# Editing a minibinder against a DUF1905 domain-containing protein

The starting design is a helical, 86-residue minibinder set against the strands and loops of its target, a DUF1905 domain-containing protein.

Target: MSKAPLIEGTFLLEKIPGKGGWTYLRLPGVSSDYRGKFGTVKVSGTIDDYELINYGLMPIRDGGLFLPIKAEIRKKTGKKEGDKVFVLLYADAEDMPMAMPEDLLVCLQDEPEAYQTYQSYTETERKAFLDWIGEANQDEVRVRRIAQTIDLLLSKQKR

Starting binder: MSSFERFFEEFRRRAERRDGRFLRTREGRDLFDLVREIYEWVRDDPEIEDPLEAFRQMIELIIDLYPERVRRFLRRALRLAERYMQ

Binder helices 2 and 3 cover the target's W22, F38, M58 and F66, while the acidic loop between them meets target K19 and R74. All structures and outcomes here are computed, not measured. Each step edits the baseline, the best design so far. Contacts name the binder residue first, then its target partners.

## Step 1

Problem: Loop residue D50 forms a backbone hydrogen bond with K19, and D64 in helix 3 salt-bridges R61. Does D50->N/D64->K represent an improvement?

Solution: No, predicted binding is neither better nor worse. Both replacements merely graze the target, suggesting that neither original contact is essential.

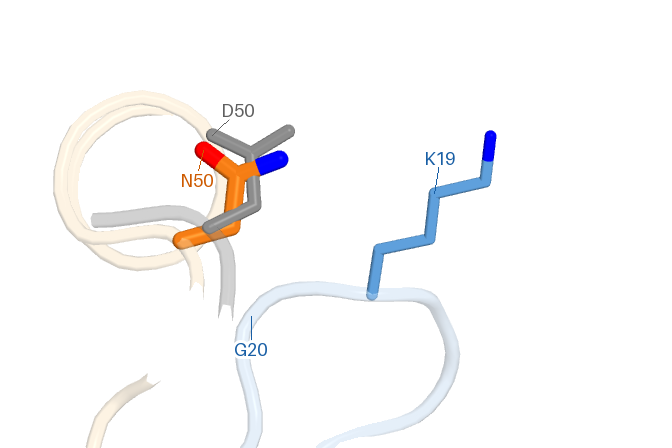
D50->N beside target K19 and G20, with the old side chain gray, the new one orange and target residues blue. Only one of the repeated predictions is pictured each time, with dashes for its possible hydrogen bonds; only those that persist from model to model count as bonds in the text.

## Step 2

Problem: Loop residue E47 salt-bridges R74, while A54 in helix 3 contacts G20 and W22. Will E47->D/A54->L let the binder engage more strongly?

Solution: No, about as strongly, by prediction. The shorter D47 trades its bridge for contact with A71, and L54 rests on W22. Losses and gains may cancel.

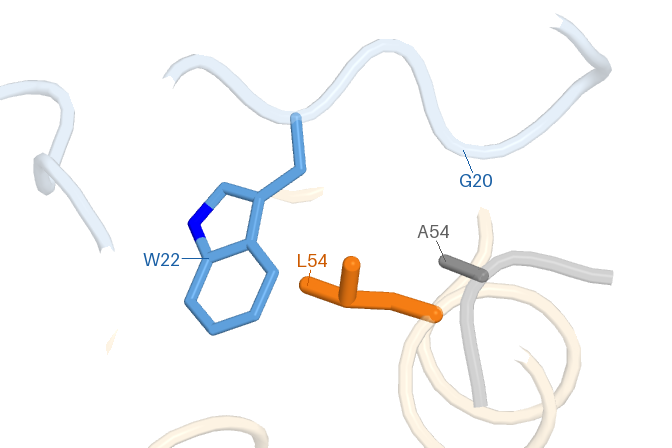
A54->L beside target G20 and W22.

## Step 3

Problem: In helix 3, A54 contacts G20 and W22, and Q57 contacts I16 and P17. Would A54->R/Q57->K strengthen the grip?

Solution: No, modelled binding stays roughly where it was. R54 hydrogen-bonds to the backbone of G21, and K57 to those of P17 and K19. Such bonds may only repay the cost of displacing water.

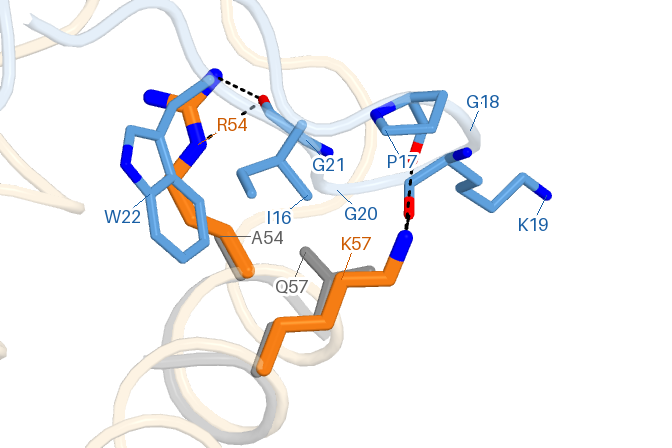
A54->R/Q57->K along target I16 through W22, with the old binder laid onto the new pose.

## Step 4

Problem: L34 in helix 2 touches F38, loop residue D45 salt-bridges R74, and R69 in helix 4 has no lasting partner. Could L34->M/D45->L/R69->V boost binding?

Solution: No, it reduces predicted binding. M34 still touches F38, V69 remains unengaged, and L45 meets W22 and K70. The lost charge pair is a plausible cause.

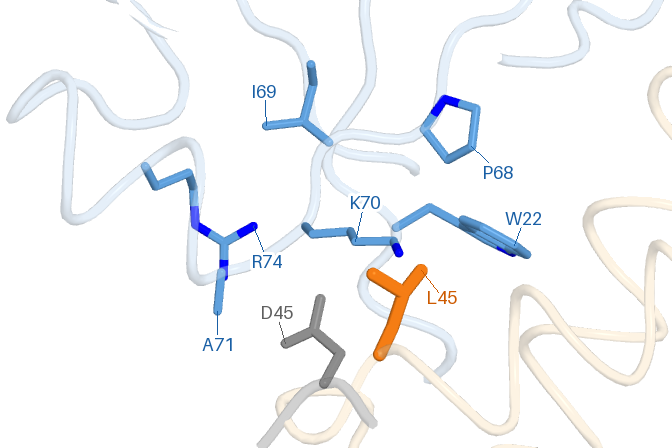
D45->L near target W22, K70 and R74.

## Step 5

Problem: L34 rests on F38, and loop residue P46 grazes A71. Can you tell whether L34->F/P46->D improves affinity?

Solution: Yes, predicted affinity improves, and this becomes the baseline. The larger F34 reaches both F38 and M58, while D46 salt-bridges K75. Either broader packing or another acid facing the target's basic helix could help.

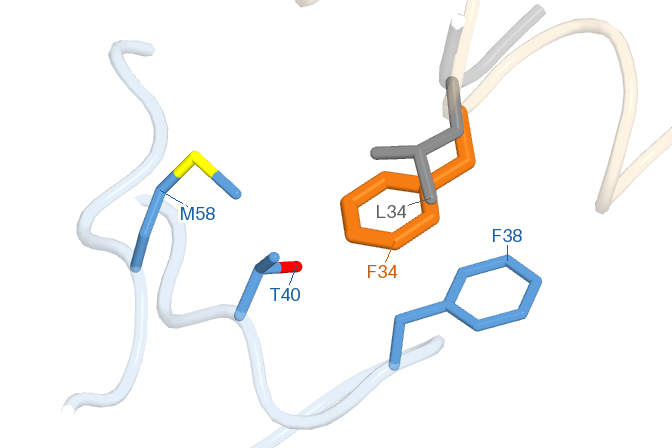
L34->F among target F38, T40 and M58.

## Step 6

Problem: In the loop, E47 salt-bridges R74 and touches A71 and K75, while E49 lies against K19. Does E47->V/E49->R improve binding?

Solution: No, it makes predicted binding worse. V47 keeps only A71, and R49 hardly reaches K19. Removing two acids and adding a base probably suits this positive surface poorly.

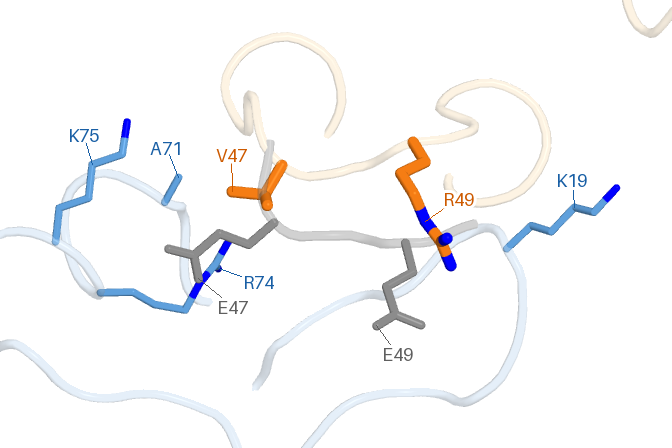
E47->V/E49->R near target K19, A71, R74 and K75.

## Step 7

Problem: In helix 3, L61 touches W22, I60 and F66, and I62 touches M58 and F66. Is L61->M/I62->P an improvement?

Solution: Yes, a predicted improvement, and both edits join the baseline. M61 retains W22 and F66, P62 meets P59, and I48 gains W22. Proline often bends helices, so it may reseat this one, though its effect is not isolated.

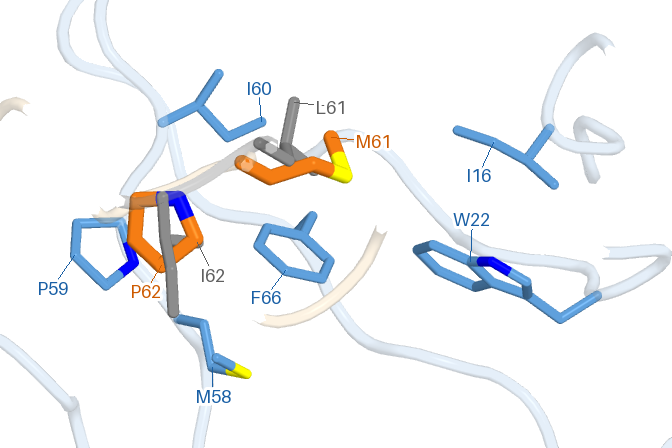
L61->M/I62->P near target W22, M58, P59 and F66.

## Step 8

Problem: M61 lies against W22 and F66, and D64 pairs with R61. Will M61->L/D64->Y make the binder engage more strongly?

Solution: No, far less strongly in the prediction. L61 touches I60 and F66, and Y64 hydrogen-bonds to the backbone of I60 and R61, but D45 and E47 lose contacts with A71. Since step 1 tolerates losing the bridge, tyrosine's bulk may be disturbing the fit.

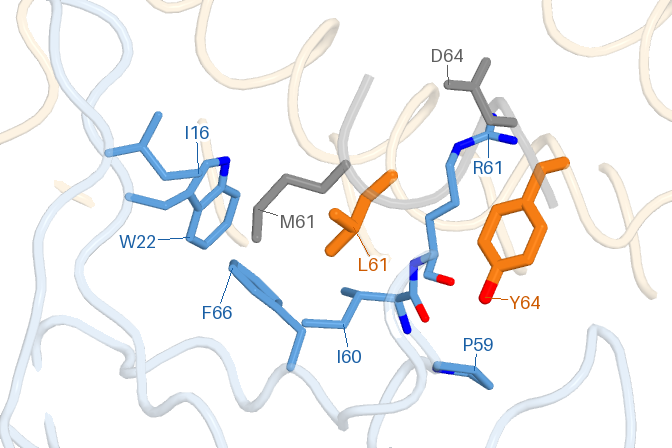
M61->L/D64->Y near target I60, R61 and F66.

## Step 9

Problem: In helix 2, E37 grazes K42 and W41 covers W22, P68, I69 and K70. Loop residue I48 touches W22. Would E37->M/W41->K/I48->L tighten the grip?

Solution: Yes, it strengthens modelled binding, and all three edits enter the baseline. K41 hydrogen-bonds to Y55 and the G56 backbone while lying along M58. L48 keeps W22, and M37 makes only glancing contacts. Lysine plausibly fits because it combines a nonpolar stem with a hydrogen-bonding tip.

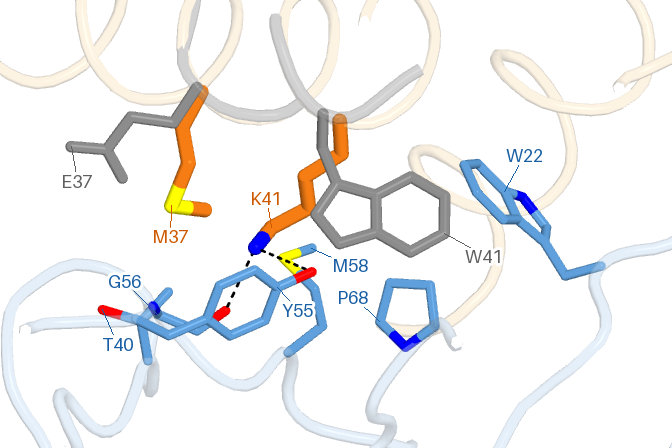
E37->M/W41->K near target W22, Y55, G56 and M58, with the old binder laid onto the new pose.

## Step 10

Problem: Binder loop residues D19 and F22, and E40 in helix 2, have no lasting target contacts. Could D19->F/F22->Y/E40->R boost binding?

Solution: No, binding is expected to fall. R40 brushes M98, and the others remain unengaged. The contacts do not explain this result.

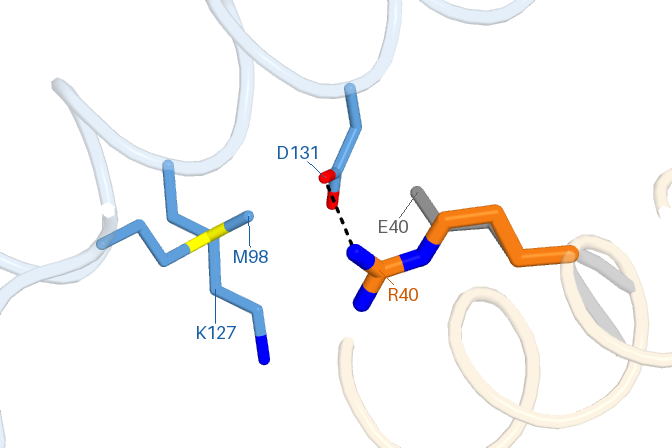
E40->R near target M98, K127 and D131, with the old binder laid onto the new pose.

## Step 11

Problem: F34 touches F38, T40 and M58. Its helix neighbour I38 touches M58, and Q57 touches I16 and W22. Can you say whether F34->R/I38->W/Q57->H improves affinity?

Solution: No, predicted affinity drops sharply. R34 keeps F38 and hydrogen-bonds to T40, W38 meets M58, and H57 keeps I16. However, K41 loses all three partners, perhaps crowded out by tryptophan or repelled by arginine.

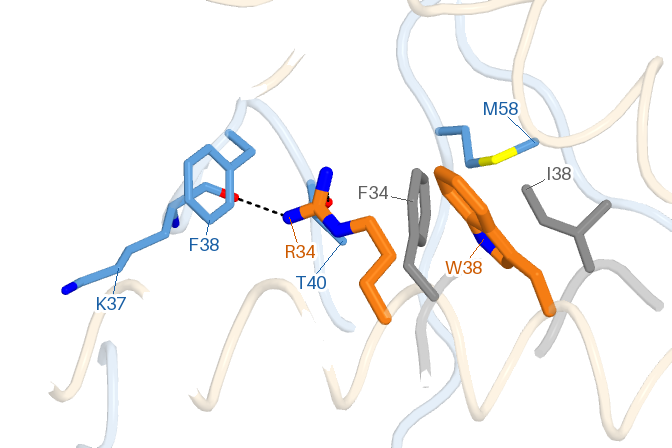
F34->R/I38->W near target K37, F38, T40 and M58.

## Step 12

Problem: F34 spans F38, T40 and M58, while M61 now touches I60 and F66. Does F34->L/M61->L improve binding?

Solution: No, the prediction is roughly neutral, so the baseline stands. L34 keeps only F38, and L61 only F66. Leucine seems sufficient at both sites, which points toward binder Y64 as the trouble in step 8.

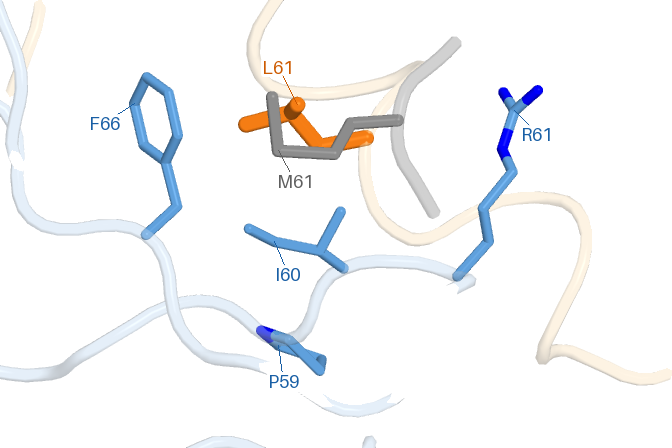
M61->L near target P59, I60, R61 and F66.

## Step 13

Problem: F34 covers F38, T40 and M58, and K41 engages Y55, G56 and M58. Does F34->M/K41->M represent an improvement?

Solution: No, a large predicted regression. M34 keeps only M58, and M41 touches W22, Y55 and P68 without hydrogen bonds. D30 also loses its bridge to K37. Nonpolar packing apparently cannot replace these polar links.

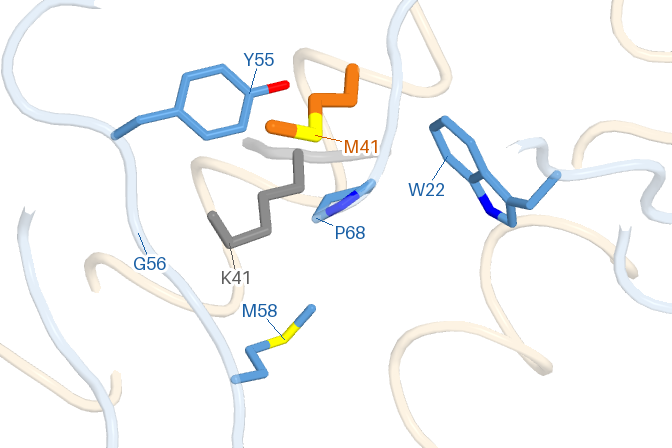
K41->M among target W22, Y55, G56, M58 and P68.

## Step 14

Problem: L48 rests on W22, and L65 in helix 3 on P59 and R61. Will L48->V/L65->D give stronger engagement?

Solution: No, modelled engagement is far weaker, and the pose shifts. V48 only skims K19 through G21, and D65 has no lasting partner. Shortening one hydrophobic side chain and charging another probably removes support for the pose.

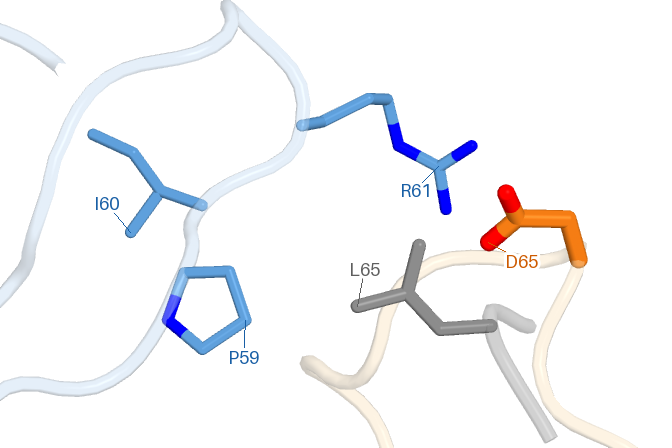
L65->D near target P59, I60 and R61.

## Step 15

Problem: D30 in helix 2 salt-bridges K37 and touches F38, while E49 touches K19. Would D30->M/E49->H strengthen the grip?

Solution: No, it greatly weakens the predicted grip, and the binder sits differently. M30 meets G39 and P59, while H49 is unengaged. The two acids may help orient the binder against the target's lysines.

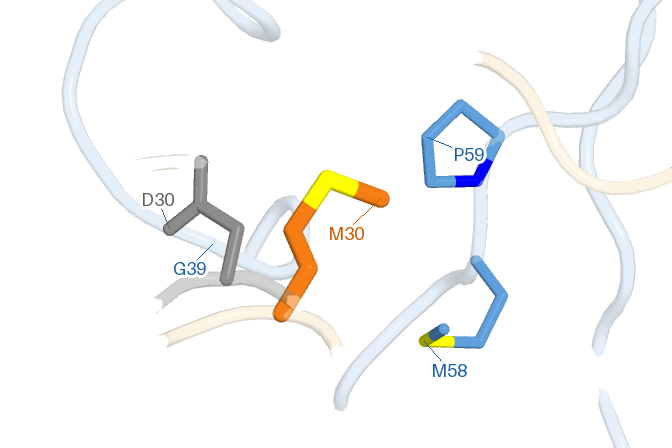
D30->M near target G39, M58 and P59, with the old binder laid onto the new pose.

## Step 16

Problem: K41 hydrogen-bonds to Y55 and G56, and L48 touches W22. Could K41->F/L48->I boost binding?

Solution: No, computed binding declines. F41 covers W22, P68, I69 and K70, as tryptophan did, while I48 only brushes G20 and W22. F34 and I38 both lose M58. The missing hydrogen bonds and looser packing may both contribute.

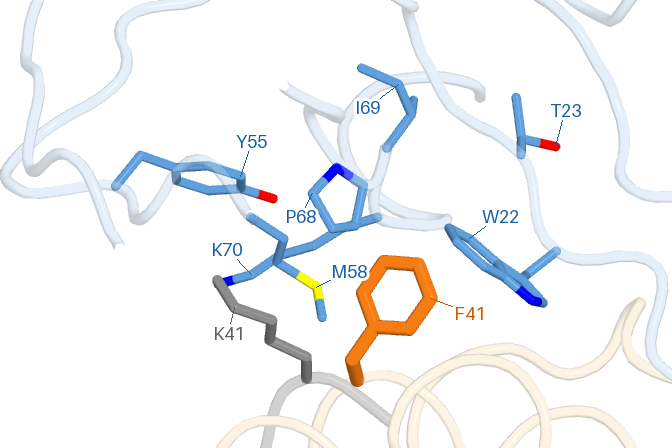
K41->F near target W22, Y55, P68 and K70.

## The resulting design

The best design comes from step 9 and carries L34->F/E37->M/W41->K/P46->D/I48->L/L61->M/I62->P. It is predicted to bind far better than the start, with a confidently modelled interface.

Final binder: MSSFERFFEEFRRRAERRDGRFLRTREGRDLFDFVRMIYEKVRDDDELEDPLEAFRQMIEMPIDLYPERVRRFLRRALRLAERYMQ

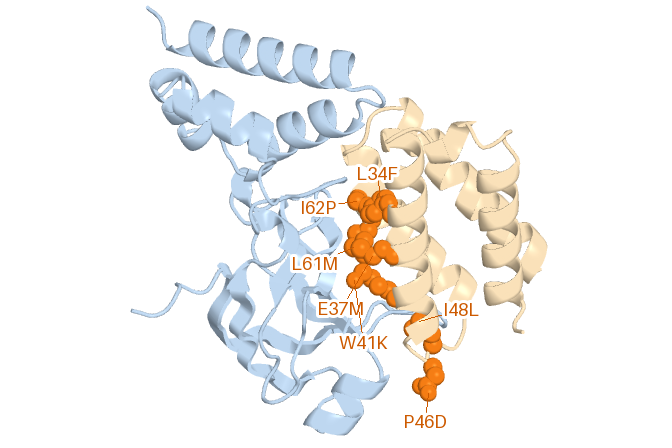
The whole final complex, with the target pale blue, the binder pale orange and side chains that differ from the start as orange spheres.

## What this target wants

The predictions favor a hydrophobic centre. Binder positions 31 and 34 cover target F38, L48 and M58 meet target W22, and position 61, P62 and L65 cover target F66 and P59. Phenylalanine or leucine serves at 34, and methionine or leucine at 61.

Around that centre, they favor lysine at binder position 41, hydrogen-bonding to target Y55 and G56. They also favor acids at 30, facing target K37, and at 45 through 47 and 49, facing target R74, K75 and K19.

Because the edits come in groups, individual blame is inferred. Still, the predictions discourage stripping those acids, making binder position 41 nonpolar, shortening 48, charging 34 or 65, and placing bulky rings at 38 or 64.